User: The target is a polymerase nucleotidyl transferase domain-containing protein from Pseudomonadota, possibly just one domain of it: MSSDSDRPALHLPARYLAIVKDILRRYLPHAEVWAYGSRVNGDHYDASDLDLVVRQPDDLTRRQPDLDEIAAAFSDSDLPILVQIVDWARIPDAFREEIEAGYMVLQRVDSSTLSPPASSTPTSAPCRSSGR

The starting design is an 84-residue minibinder: SSMEFIGRVFKKEGLPPAYEAYLVYVEFEARMSRRARRAVKRFFIRVIQGEPSDEKVKKAIEYIRMYGRGEISSKEFVRLIDAL

The two are predicted to dock like this:
Amino acid sequence: MSSDSDRPALHLPARYLAIVKDILRRYLPHAEVWAYGSRVNGDHYDASDLDLVVRQPDDLTRRQPDLDEIAAAFSDSDLPILVQIVDWARIPDAFREEIEAGYMVLQRVDSSTLSPPASSTPTSAPCRSSGR
Amino acid sequence: SSMEFIGRVFKKEGLPPAYEAYLVYVEFEARMSRRARRAVKRFFIRVIQGEPSDEKVKKAIEYIRMYGRGEISSKEFVRLIDAL
């Protein structure tokens, strides 16, 4: 590893990043998405793949049900690079460890927690539509 | 580098047909077109997520060797790998 590549950064042209973020917001609005691989570690080419992992931060074991649809959306887009997406809930621990060694958060769920009042309604449990 | 990552995972998880497929890929990688390398990566990502059977992994080895020896074209190889 070169000593001059010590800060995490996503090496992706801004125009591609905009397309990626738009697709992620449309298809995965409630998921956390990390980038990893060559575009984070600094050994990419211009046409290198973009490697993504989808995570459910409220339950890291919950599978993302629409990965094929999202993969198709990337394939049908104007992006000239291949986007590979995997599910955190479906990969083995060894893969998770490799991702954790070098990643950048590309999309997060609202971290402020001001919107979802999980503890603000003392006794009423909302329908389980958002939690389950 | 993401393929080296995948190879390390196959070795650590003790997946012998998958690790063998990775080693065969490394043997021929320099002769592969970009589209062929991408097809192998797509296949290995599916293997990591537990989808293709060991029988399909062994078929992938066969196709990588055929392509590496010049017996099939890059387009044919991609079609065969993606069909597994």

How does it sit on the target?

Model: Every structure and binding effect described here is computed, not measured. The binder uses helices 1 and 3. On helix 1, F5 and V9 lie against the target's F95 and its neighbours, E13 meets target P92 and A94, and R8 and K12 pair with target E98 and E97.

On helix 3, I45 and I48 also meet target F95, while Q49 hydrogen-bonds to the backbone of target D87. Binder R38 and K41 face an acidic patch around target D49, and binder E51, in a loop, pairs with target R90. Each step makes one replacement in the binder and is compared with the parent sequence, the best design so far.

User: Would K41->I hurt how the binder sticks?

Model: No, it is predicted to have no real effect, and K41 stays. Its salt bridges to target D49 and D51 give way to packing against target Q84. Elsewhere, binder S2 gains a hydrogen bond to target D51, and binder F5 loses target I99. The bridges seem dispensable.

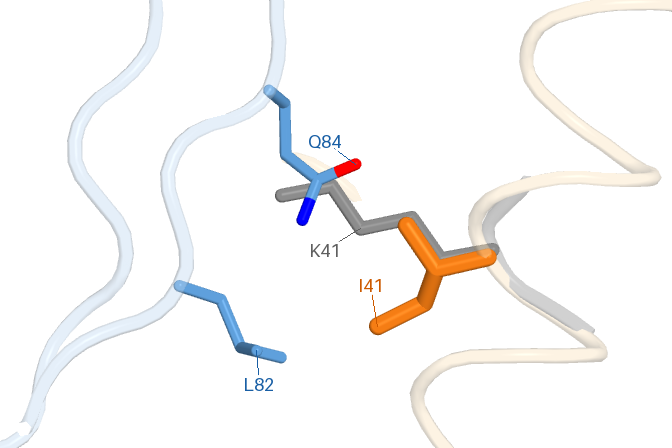
K41->I, with the old side chain gray, the new one orange, and target L82 and Q84 blue. Here and below, any dashes link polar atoms that lie close in one sampled model; the text goes by what most predictions agree on, which may be fewer bonds.

User: Is I48->Y likely to harm binding?

Model: Yes, the predicted harm is large. Isoleucine nestles against target I91, P92 and F95, whereas the tyrosine variant cannot be placed reliably. Its ring may be too bulky for this hydrophobic patch.

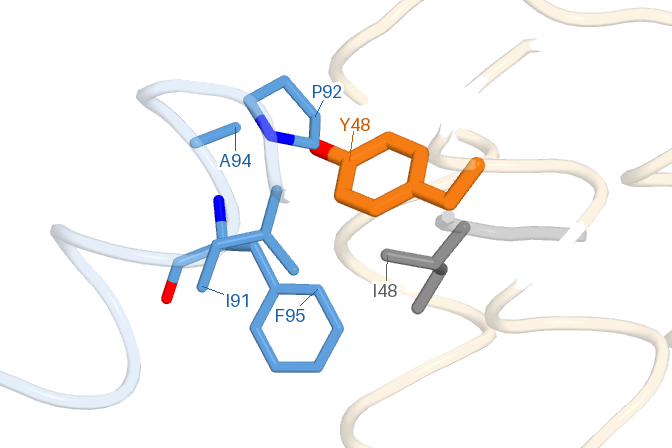
I48->Y with target I91, P92, A94 and F95.

User: Should Q49->A bind worse than the parent sequence?

Model: Yes, it is expected to bind worse. Glutamine rests against target V86 and R90 while bonding to the D87 backbone. The variant's position is uncertain, but alanine's methyl group cannot supply that hydrogen bond.

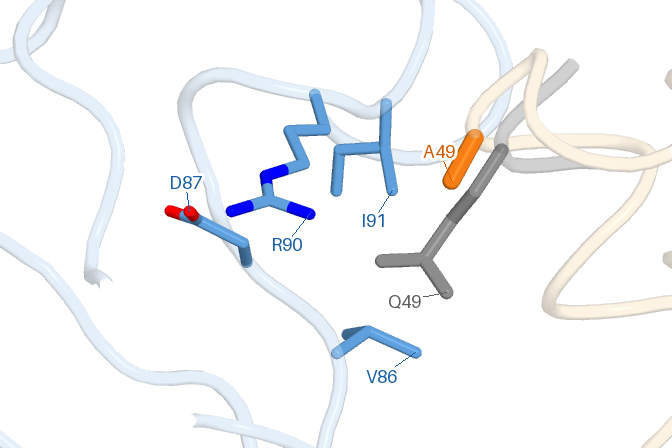
Q49->A with target V86, D87, R90 and I91.

User: Is Q49->K better, worse or the same?

Model: Worse, as modelled, with no dependable structure to inspect. Lysine keeps the length but trades the amide for a positive charge, which may be unwelcome beside target R90.

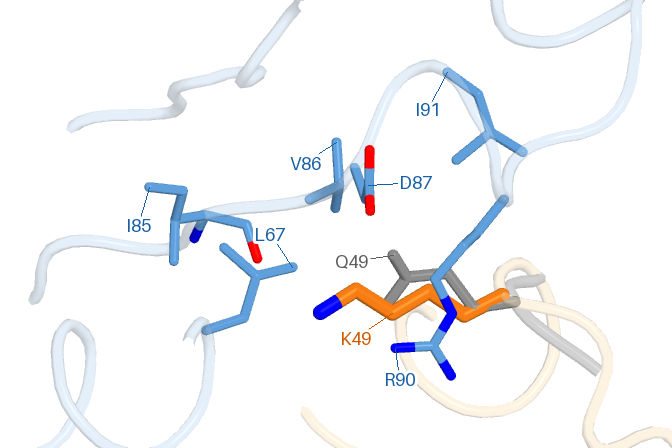
Q49->K overlaid on the parent's pose, with target V86, D87 and R90.

User: Describe how R38->N binds compared with the parent sequence.

Model: Predicted binding is about the same, so R38 stays. Asparagine still touches target L82 but gives up the salt bridge to D49 and the hydrogen bond to the A47 backbone. Binder F5 also loses target I99. Those polar links may add little because water competes for them.

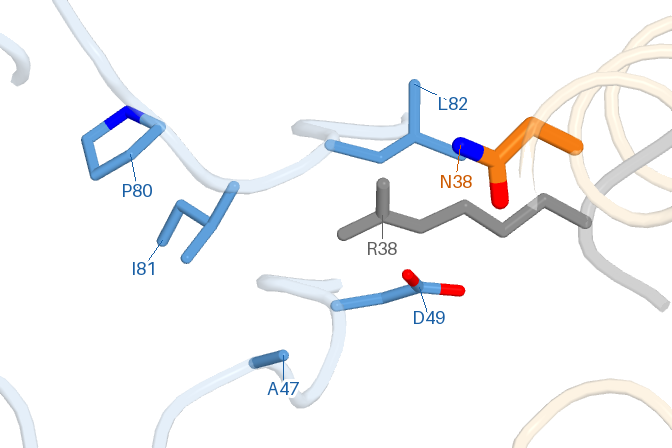
R38->N with target A47, D49 and L82.

User: Is S1->T deleterious?

Model: No, it is computed to be neutral and is not kept. At the binder's tip, serine grazes target S38, and threonine only brushes G37, S38 and D43. Binder F5 again loses target I99. The extra methyl apparently finds little to grip.

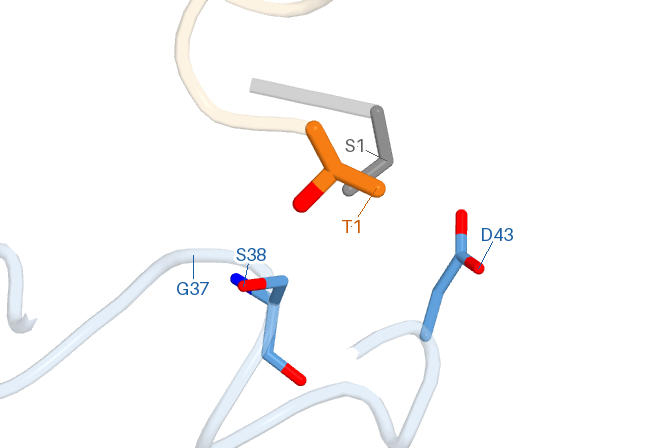
S1->T with target G37, S38 and D43.

User: Would R38->K weaken the binder's hold?

Model: No real change is predicted, and R38 remains. Lysine keeps the charge but only skims target D49, without arginine's contacts to A47 and L82, and binder F5 parts from target I99. As with asparagine, this suggests little depends on arginine here.

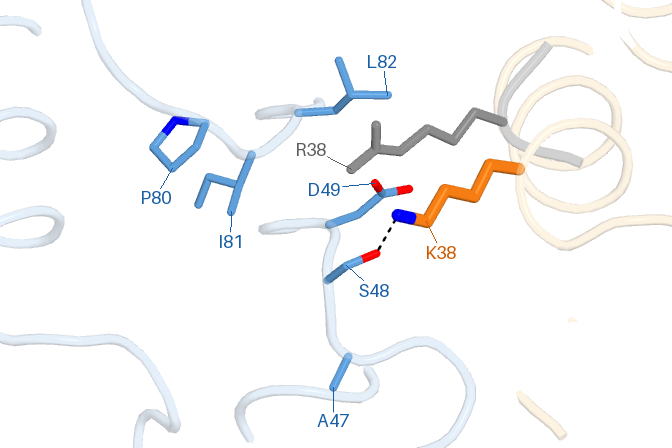
R38->K with target A47, D49 and L82.

User: Is Q49->W likely to be harmful?

Model: Yes, weaker binding is predicted, and no trustworthy arrangement emerges. Small, charged and aromatic replacements all fall short, suggesting that glutamine's fit against target V86 and R90 and its bond to D87 are hard to imitate.

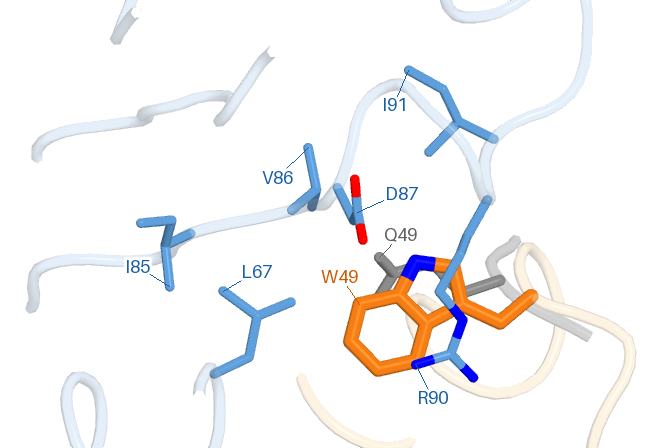
Q49->W with target L67, V86, D87 and R90.

User: Should K41->H bind less well than the parent sequence?

Model: No, about equally in the prediction, so the parent stands. Histidine exchanges lysine's salt bridges for a hydrogen bond to target D49 and contact with Q84. Like isoleucine, it may recover through packing whatever the bridges provide.

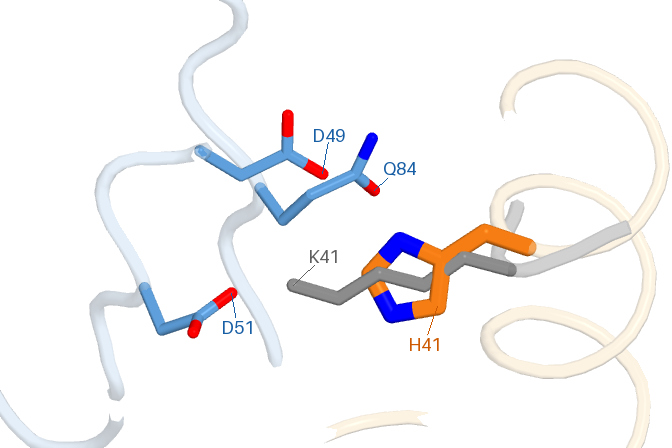
K41->H with target D49, D51 and Q84.

User: Does R34->V come out better, worse or the same?

Model: About the same, by prediction, and it is not carried forward. This helix 3 arginine only just reaches target A47 and S48, and valine makes no lasting contact, so there seems little to lose.

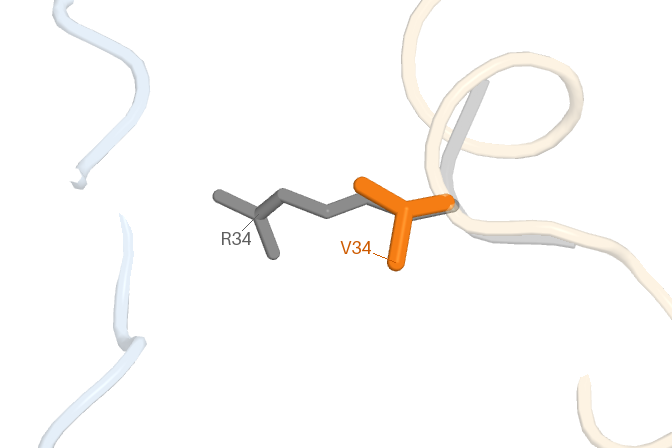
R34->V, with no target residue near enough to draw.

User: How does I45->L compare with the parent sequence?

Model: It is predicted to bind more tightly and becomes the parent sequence. Leucine keeps target V86 and F95 and adds Q84, although binder F5 loses target I99. Moving the branch one carbon farther from the backbone may let the side chain lie better against the target's strand.

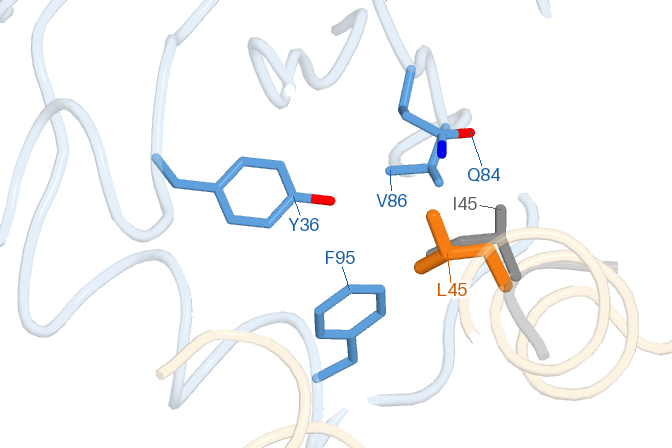
I45->L with target Y36, Q84, V86 and F95.

User: Is F5->M deleterious to binding?

Model: No, it brings a large predicted gain and joins L45 in the parent sequence. Both side chains reach from helix 1 to target Y36, F95 and E98, so the contacts alone do not explain it. Flexible methionine may settle against the aromatic rings more comfortably than rigid phenylalanine.

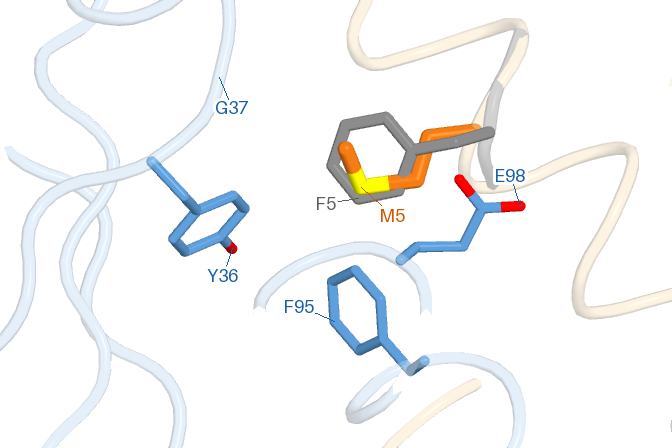
F5->M with target Y36, G37, F95 and E98.

User: Would I48->L hurt binding?

Model: No, it is expected to help, and it is carried forward with M5 and L45. In this background, isoleucine and leucine both lean on target P92 and F95. With the partners unchanged, a subtler difference in fit is only a guess.

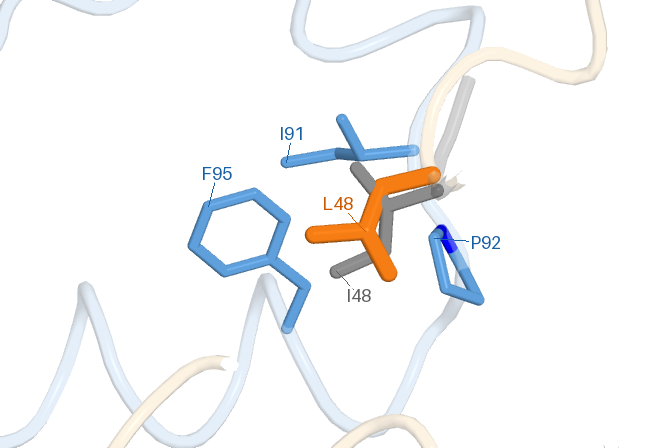
I48->L with target I91, P92 and F95.

User: Is L48->Q likely to do harm?

Model: Yes, modelled binding weakens, so L48 stays. Glutamine keeps target F95 but loses P92. A polar amide probably makes a poorer cover for these nonpolar rings.

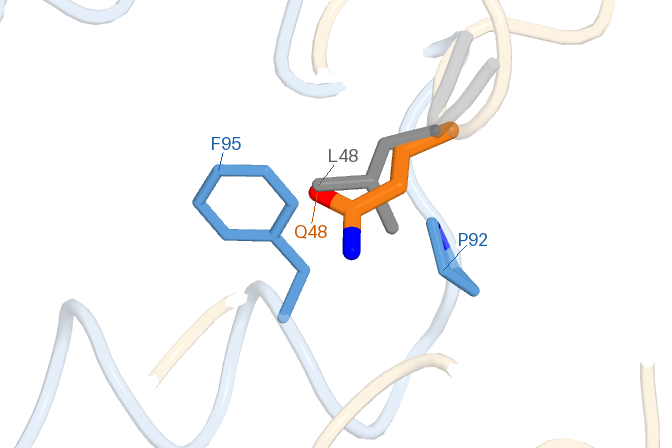
L48->Q with target P92 and F95.

User: Should V9->I bind worse than the parent sequence?

Model: No, it is predicted to bind about as well, and V9 remains. Isoleucine keeps target A94 and F95 and adds E98, while binder R34 loses the contact it has with target A47 in this parent. The added bulk on helix 1 seems merely tolerated.

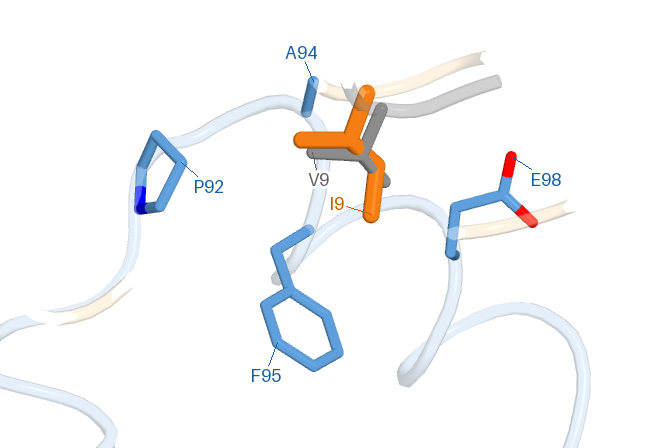
V9->I with target P92, A94, F95 and E98.

User: Is L45->Q better, worse or the same for binding?

Model: Far worse in the prediction, so L45 is retained. Glutamine still meets target Q84 and V86 but loses F95, and binder R34 loses target A47. That last loss also occurs in a neutral step, so the likelier cause is a polar group replacing hydrophobic contact with F95.

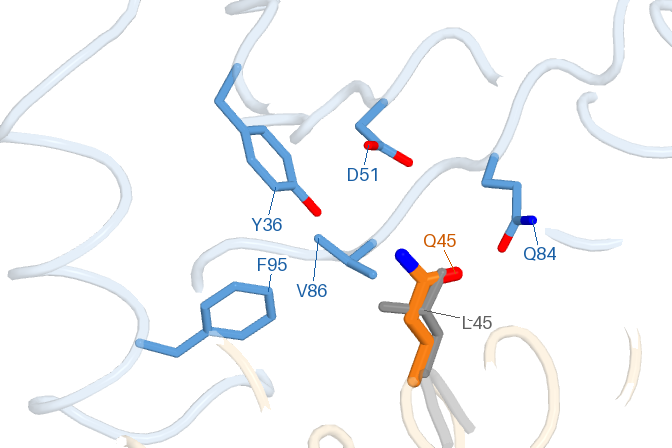
L45->Q with target Y36, Q84, V86 and F95.

User: Describe how Q49->A binds when made in the current parent sequence.

Model: It is predicted to bind far more weakly, and Q49 stays. Alanine scarcely reaches target R90 and loses both the V86 contact and the D87 backbone hydrogen bond. The gains at binder positions 5, 45 and 48 apparently do not make this glutamine redundant.

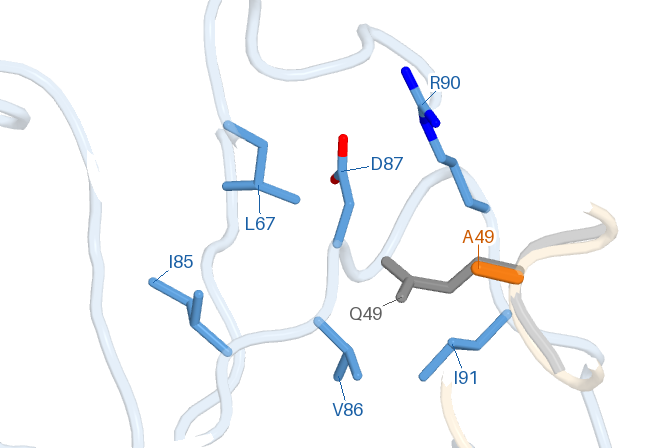
Q49->A with target I85, V86, D87 and R90.

User: Is K12->R deleterious?

Model: No, the computed effect is neutral, and K12 stays. Arginine keeps target A94 and the salt bridge to E97 and adds a bridge to E98, while binder R34 loses target A47. Binder R8 already pairs with that E98, so another partner may offer little.

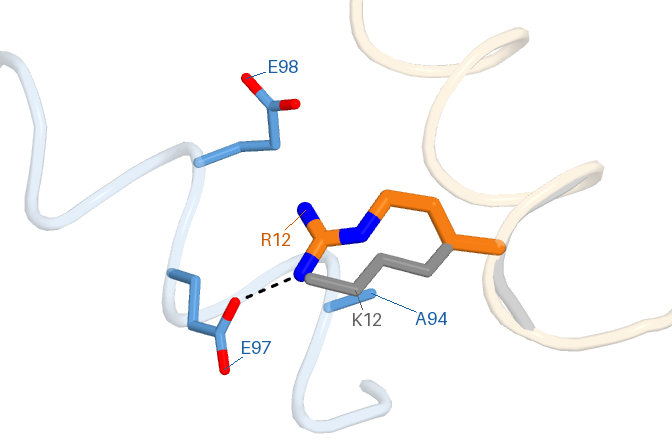
K12->R with target A94, E97 and E98.

User: Would L48->V hurt how the binder sticks?

Model: No, little change is expected, and L48 is kept. Valine still meets target P92 and F95, while binder Q49 gains target I91 and binder R34 loses target A47. A smaller aliphatic group seems acceptable, though the contacts do not clearly explain why valine matches leucine when isoleucine trails it.

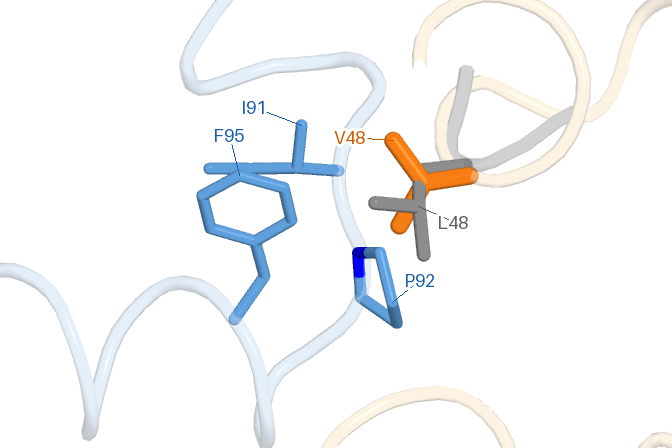
L48->V with target I91, P92 and F95.

User: Which design is best overall?

Model: The one carrying F5->M, I45->L and I48->L, which has a confidently modelled interface and is predicted to bind far better than the start: SSMEMIGRVFKKEGLPPAYEAYLVYVEFEARMSRRARRAVKRFFLRVLQGEPSDEKVKKAIEYIRMYGRGEISSKEFVRLIDAL

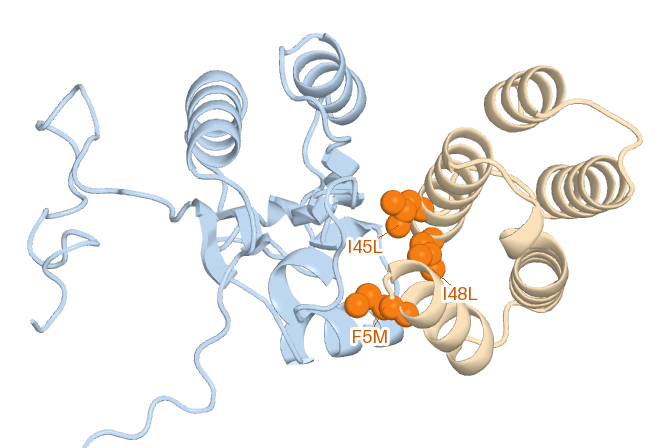
The whole final complex, with the target pale blue, the binder pale orange, and side chains that differ from the start as orange spheres.

User: What does this target want from a binder?

Model: The predictions favor nonaromatic hydrophobic side chains gathered around target F95. That means methionine at binder position 5, beside target Y36; leucine at 45, across target Q84 and V86; and leucine or valine at 48, against target P92. Valine or isoleucine serves at 9. Next to this cluster they favor glutamine at 49, bonded to the backbone of target D87.

Binder positions 1, 12, 34, 38 and 41 tolerate the single replacements tried, and adding or removing salt bridges among them changes predicted binding little. Binder R8, E13 and E51 make contacts but are untested. The choices to avoid are polar glutamine at 45 or 48, bulky tyrosine at 48, and alanine, lysine or tryptophan in place of Q49.